Engineer: The target is a MarR family winged helix-turn-helix transcriptional regulator from Streptomyces, and the binder is a 75-residue minibinder. How does the starting design sit?
Target sequence: MEPGGLAAEWRPRFLRISQAMRRDTQGLAVTITQGAVLSLLRGGPRSVGELARAEGIRPPSMTQIINRMVELGWVARSGPAVRGSHVEITELGNKVWADVTRERVALLAERMDALSDGDRRTLRAALPVLDKLFGPPIS
Starting binder sequence: MSEKDQKYFLKRVDEIDRETEKFFKGGVTEKAYRKAKRAIRRIIREAAKRNPRFGLYKDYFLQLLKFRYRRLRRQ

Analyst: Two binder helices do the work. In helix 3, Y57 and Y60 cover a greasy patch including target L72, W74, A29, V30 and V96. F67 lies over target D24, T25, L28, E103 and L107, while R71 and R74 form salt bridges with target E103 and E110. Helix 1 runs alongside: F9 and L10 rest on target L92, V13 on target K95, and D17 pairs with K95. Everything here, poses and binding outcomes alike, is inferred from computed structures; nothing has been measured.

Engineer: Take V13E/Y57F/L64D first. Does it raise, lower or preserve binding to the target?

Analyst: Lowers it, by a large predicted margin, so the working design stays. The model finds no reliable pose, so the new contacts can't be read. Before the changes, V13 touches target K95, Y57 hydrogen-bonds to the backbone of target L72 and to W74, and L64 rests on target D99. L64D probably hurts by setting one acid near another, though the three changes can't be separated.

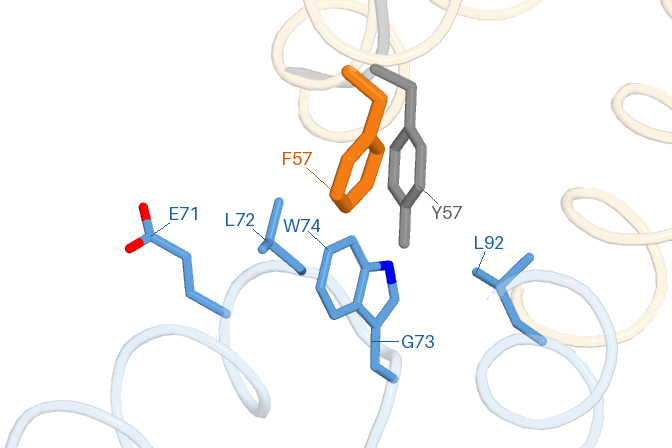
Y57F laid onto the earlier design's pose, old side chain gray and new one orange, with target residues L72, W74 and L92 in blue. Throughout, dashed lines are the polar contacts of just the one model drawn; the text goes by what most predictions agree on, which may be fewer bonds.

Engineer: Would you expect V13A/L64Y to destabilise the complex?

Analyst: Yes, the complex is likely destabilised, so neither change is kept. A13 still meets target K95, and Y64 reaches target E103 as well as D99. Meanwhile the unchanged Y57 loses its hydrogen bond and its packing on target W74. The larger ring at 64 may disturb that neighbouring contact, but this is only an inference.

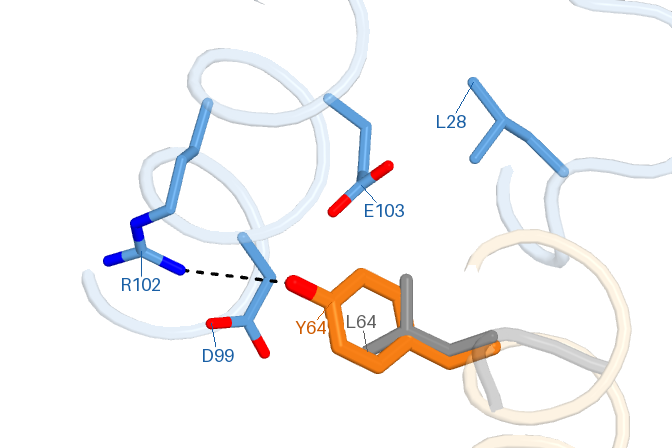
L64Y in close-up, with target residues D99, R102 and E103.

Engineer: What happens to binding when the binder carries F9Y/L10E/R68K?

Analyst: Binding probably deteriorates, and badly; the working design is unchanged. The variant has no trustworthy pose. F9 and L10 both cover target L92 in helix 1, with L10 also against target E91, and R68 in helix 3 lies on target E103. L10E likely sets a negative charge beside E91, while R68K at least keeps its positive charge.

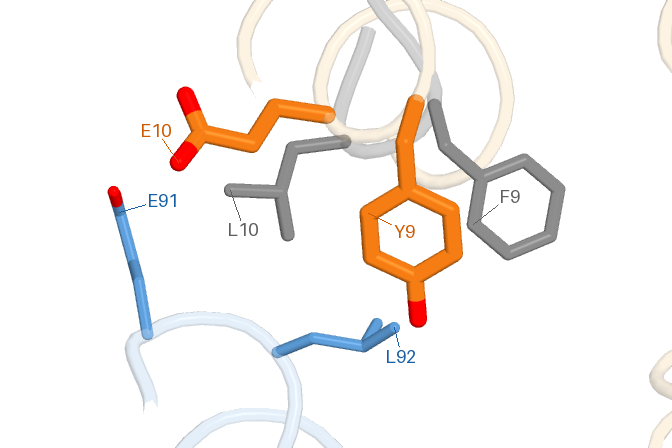
F9Y and L10E laid onto the earlier design's pose, with target residues E91 and L92.

Engineer: Please tell me whether L10E/L56D/R68M tends to improve or spoil binding.

Analyst: It tends to spoil it, with a large predicted loss, and nothing carries over. Again the placement is too uncertain to read contacts. L10E returns to the neighbourhood of target E91, and L56D replaces a greasy side chain that rests on target L72. A charge there is probably poorly matched, but the blame can't be divided among the three.

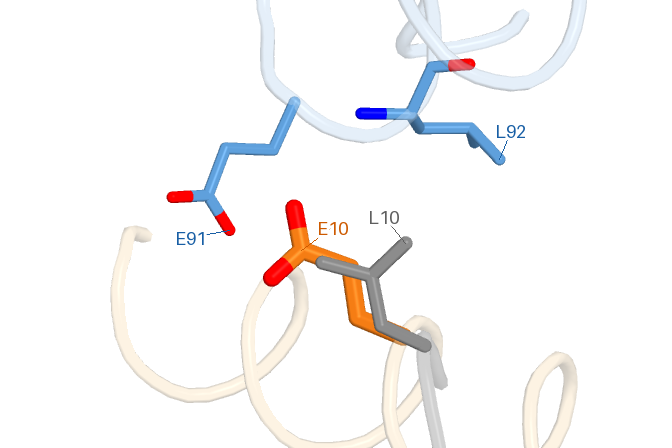
L10E in close-up, with target residues E91 and L92.

Engineer: Does Y57R/R71F raise, lower or preserve binding?

Analyst: Lowers it, according to the predictions, and heavily. The working design stands. No dependable pose emerges. R71 starts with a salt bridge to target E103 and packing along A106, L107 and E110; phenylalanine can't supply the charge, which probably matters. Y57R also gives up the tyrosine that serves target L72 and W74, so the two effects are tangled.

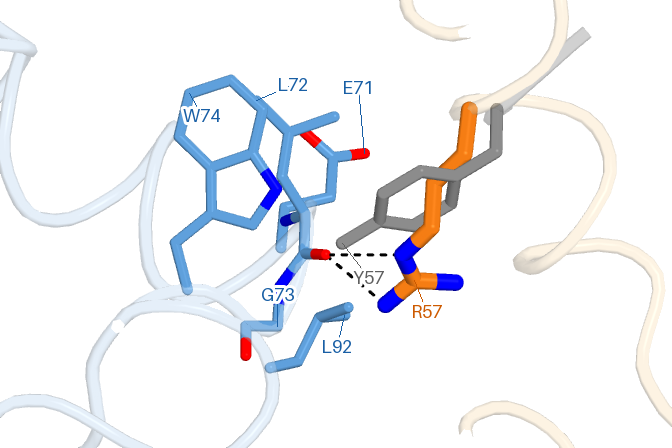
Y57R in close-up, with target residues E71, L72, W74 and L92.

Engineer: Would D17S/Q63L destabilise the complex?

Analyst: Yes, it is likely destabilised, and both changes are dropped. S17 has no steady contact with the target, so the salt bridge from D17 to target K95 disappears. L63 still rests on target A29, much as Q63 does. The lost charge pairing is the likelier cause, though Q63L isn't tested alone.

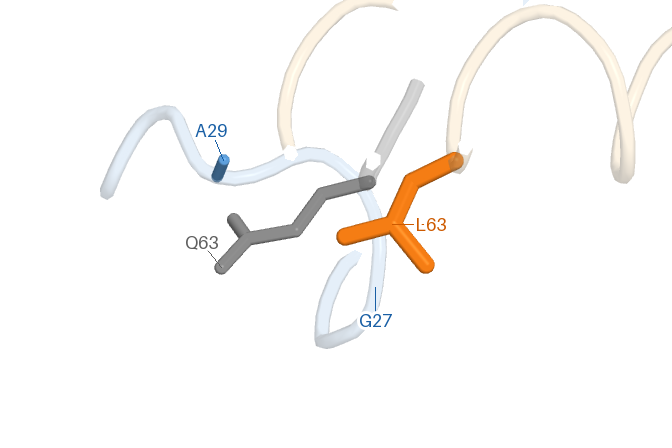
Q63L in close-up, with target residues G27 and A29.

Engineer: And Q6V/V13I: what happens to binding?

Analyst: Binding probably stays level, so the working design is retained. In helix 1, Q6 only grazes target G73, T90, E91 and L92, and V6 makes no lasting contact. I13 stays on target K95, as V13 does. Swapping one greasy side chain for a similar one probably changes little.

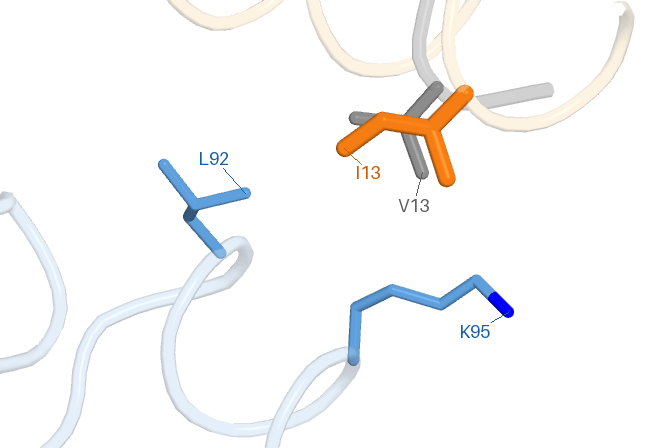
V13I in close-up, with target residues L92 and K95.

Engineer: Does Y60K/F67N/R68K tend to improve or spoil binding?

Analyst: It tends to spoil it, with a large predicted drop, and the working design remains. The pose is unreliable. Y60 and F67 are two broad aromatic contacts, the first on target A29, V30, W74 and V96, the second around target L28 and L107. Replacing both rings together probably strips away much of the cover, but the share of each is unknown.

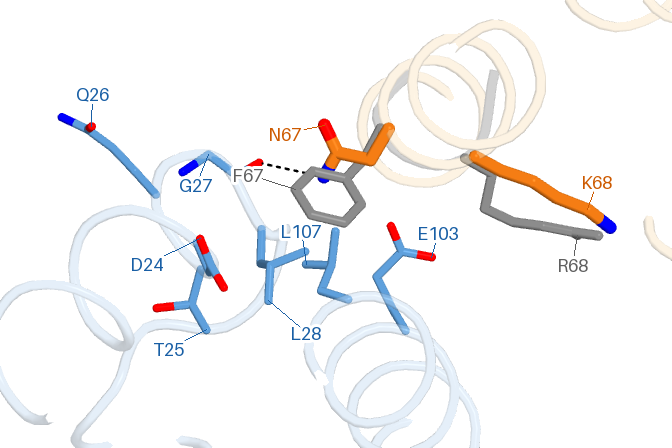
F67N and R68K in close-up, with target residues D24, T25, L28, E103 and L107.

Engineer: Does F9Y/F67Y/R68Q raise, lower or preserve binding?

Analyst: Lowers it, the predictions say, so the three changes are set aside. There is no settled pose to compare. Both tyrosines keep a ring but add a hydroxyl, and R68Q removes a positive charge near target E103. That lost charge may contribute, yet the contacts don't show which change is responsible.

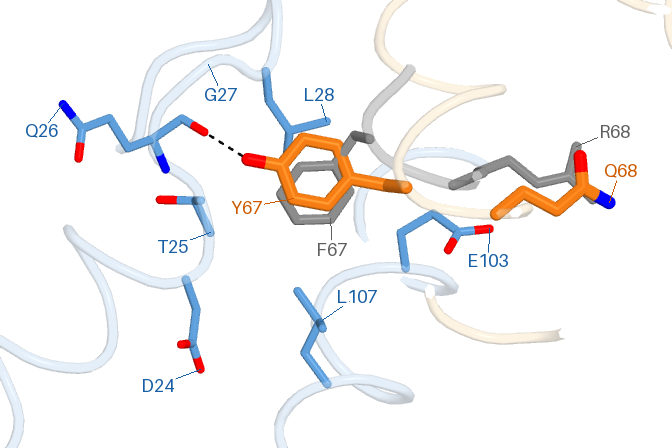
F67Y and R68Q in close-up, with target residues D24, T25, L28, E103 and L107.

Engineer: Would L10F/R68Y destabilise the complex?

Analyst: Yes, strongly, as modelled, and the working design holds. The variant can't be placed with confidence. L10F enlarges a side chain that lies on target E91 and L92, perhaps more than the space allows. R68Y also takes the charge away from target E103, so neither change can be singled out.

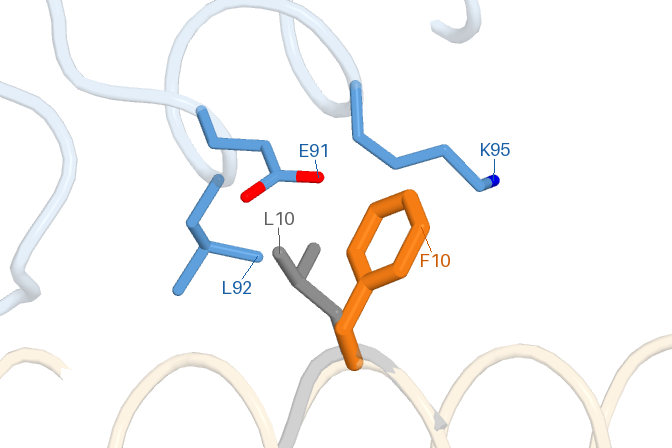
L10F in close-up, with target residues E91, L92 and K95.

Engineer: What happens to binding with F23L/R53K/F67H?

Analyst: Binding probably improves, and all three changes join the working design. H67 hydrogen-bonds to the backbone of target D24 and to target E103, while still packing on L28 and L107. A polar ring probably suits this mix of acidic and greasy neighbours better than phenylalanine. Residue 23 touches nothing on the target before or after, and R53K loses only a faint contact with target E71.

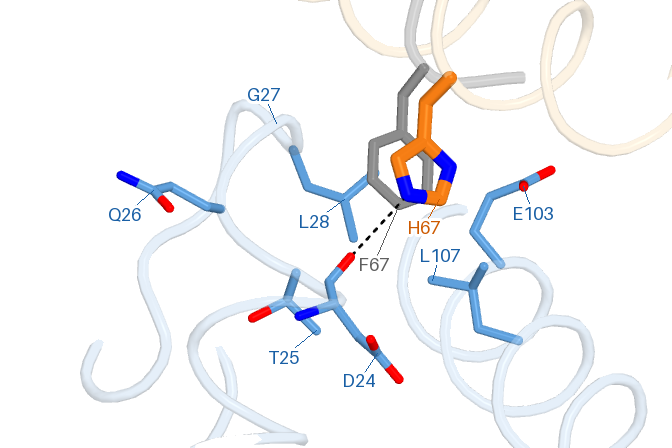
F67H in close-up, with target residues D24, T25, L28, E103 and L107.

Engineer: On that new background, does Q6N/R74N improve or spoil binding?

Analyst: It tends to spoil it, by prediction, so Q6 and R74 stay. N74 loses the salt bridge that R74 makes with target E110, and N6 loses the packing of Q6 on target L92. The missing charge pair is a plausible main cost, though both changes remove a contact.

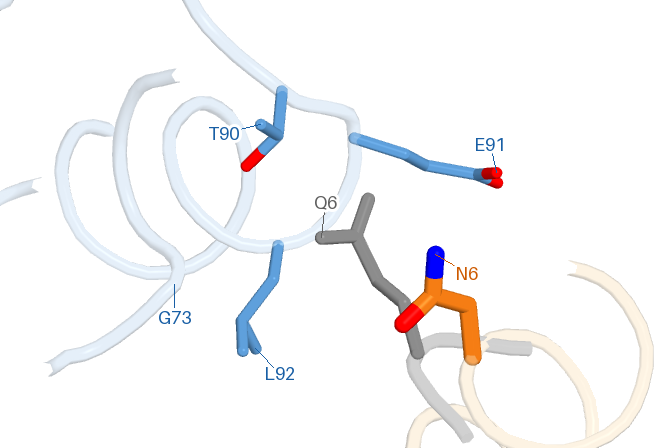
Q6N in close-up, with target residues G73, T90, E91 and L92.

Engineer: Does Q6I/Y57H raise, lower or preserve binding?

Analyst: Raises it, with a large predicted gain, and both changes are carried forward. I6 now packs on target T90. H57 keeps the hydrogen bonds to the L72 backbone and to W74, and also packs on L72. Elsewhere, M1 reaches target G73, L10 reaches K95 and K53 reaches E71. A smaller polar ring at 57 may let the helices sit closer, but the pair isn't separated.

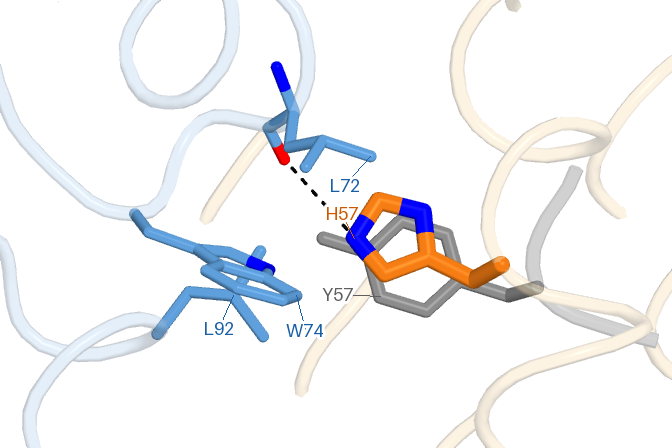
Y57H in close-up, with target residues L72, W74 and L92.

Engineer: Would Y60A/R68E destabilise the complex?

Analyst: Yes, it is likely destabilised, and the working design is kept. A60 only brushes target A29, where Y60 also covers V30 and V96. E68 sits near target E103, so a salt bridge gives way to like charges. That repulsion probably hurts, alongside the lost bulk at 60. Some new contacts from Q63, L64 and H67 don't make up for it.

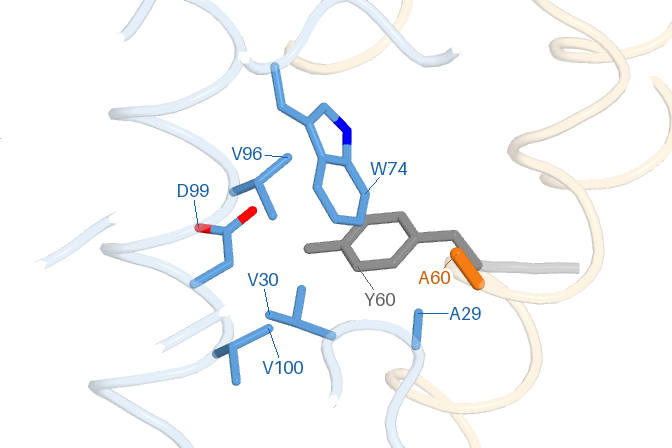
Y60A in close-up, with target residues A29, V30, W74, V96 and D99.

Engineer: What happens to binding with Y8W/H57N/Y60H?

Analyst: Binding probably improves, and all three changes enter the working design. H60 gives up target A29 and V30 but packs on V96 and D99 and hydrogen-bonds to D99. A polar ring beside that acid is a likely benefit. N57 keeps both hydrogen bonds, to the L72 backbone and W74, without the packing on L72. Residue 8 has no steady target contact either way, and no change is isolated.

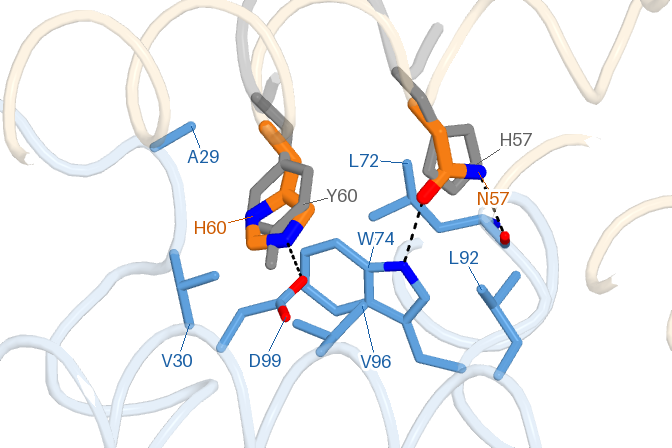
H57N and Y60H in close-up, with target residues A29, V30, L72, W74, V96 and D99.

Engineer: Now D17N/H60F/Q63N. Improve or spoil?

Analyst: It tends to spoil it, with a large predicted loss, so H60 and the rest remain. F60 packs on more of the target, including A29, V30, W74 and V100, but can't hydrogen-bond to D99. N17 swaps the salt bridge with K95 for a hydrogen bond to D99, and M1 and I6 lose contacts at the far end. Lost polar pairing probably outweighs the extra packing.

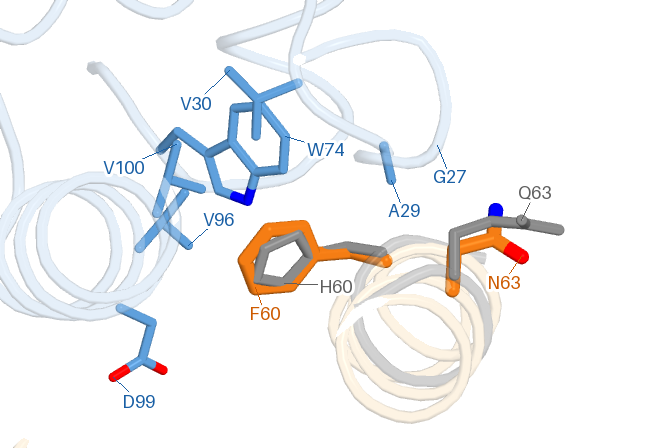
H60F and Q63N in close-up, with target residues A29, V30, W74, V96, D99 and V100.

Engineer: Does L56Q/R71G raise, lower or preserve binding?

Analyst: Lowers it, by a large predicted amount; neither change is adopted. G71 has no side chain to hold target E103 or cover A106, L107 and E110, and Q56 barely meets target E71. The whole pose shifts, and N57 loses its hydrogen bond to the L72 backbone. Losing the arginine is probably serious, though L56Q comes with it.

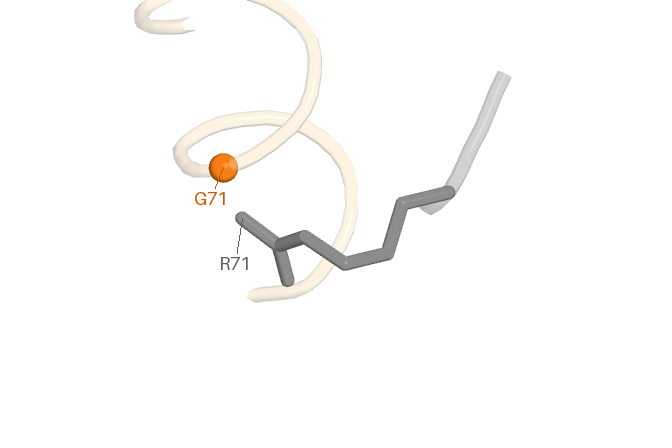
R71G with the old binder laid onto the new pose, where no target residue is close enough to be drawn.

Engineer: Would D59E/Q63K destabilise the complex?

Analyst: No, its stability likely stays the same, so the working design is unchanged. K63 keeps the contacts of Q63 with target L28 and A29, and E59 rests on A29, which D59 only grazes. Both replacements are flexible and polar, which probably explains why so little moves.

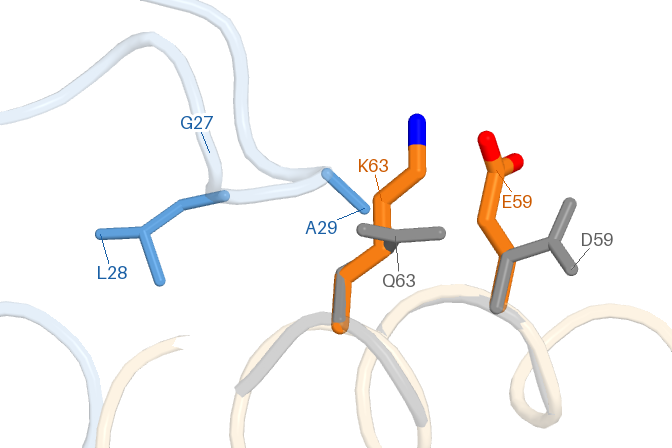
D59E and Q63K in close-up, with target residues G27, L28 and A29.

Engineer: What happens to binding with Q63F/Q75N?

Analyst: Binding probably deteriorates sharply, and both changes are rejected. F63 packs on target G27 and L28 but leaves A29. N75 loses the hydrogen bond of Q75 to target E110. Contacts also slip at I6, V13 and H60, so the bulky ring may push the helix out of place.

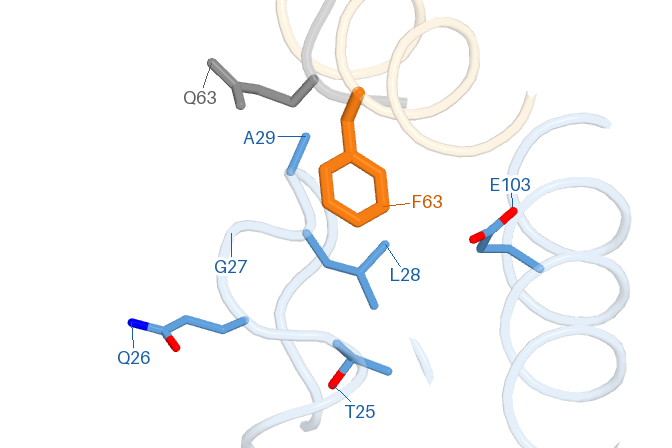
Q63F in close-up, with target residues G27, L28, A29 and E103.

Engineer: Which design is the overall best, then?

Analyst: The one holding Q6I, Y8W, F23L, R53K, Y57N, Y60H and F67H, predicted to bind far better than the start.
Final binder sequence: MSEKDIKWFLKRVDEIDRETEKLFKGGVTEKAYRKAKRAIRRIIREAAKRNPKFGLNKDHFLQLLKHRYRRLRRQ

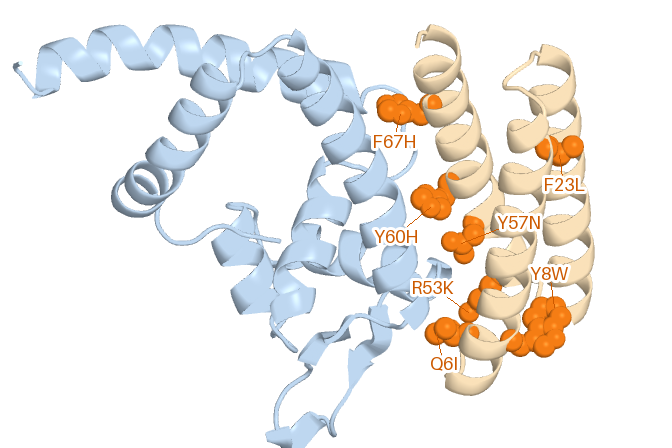
The whole final complex, with the target pale blue, the binder pale orange and the side chains that differ from the start as orange spheres.

Engineer: What does this target want from a binder?

Analyst: The predictions favor polar side chains that answer its acids, set among modest greasy ones. In helix 3, arginine at 71 and 74 faces target E103 and E110. Histidine at 67 and 60 suits the surroundings of D24, E103 and D99; the other replacements tried there all come in losing groups. At 57, histidine and then asparagine appear in gains, both keeping the hydrogen bonds to L72 and W74. Position 63 accepts glutamine or lysine, while R68 is best left alone, since every group that alters it loses.

In helix 1, keep F9 and L10 over L92, a small greasy residue at 13, and aspartate at 17 for K95. Isoleucine at 6 arrives with a large gain, shared with Y57H. Avoid acids at 10, 64 and 68, close to the target's own acids, and don't assume that more packing means better binding: H60F adds contacts within a losing group. Most changes were tried together, so these remain leanings for single positions, not proof.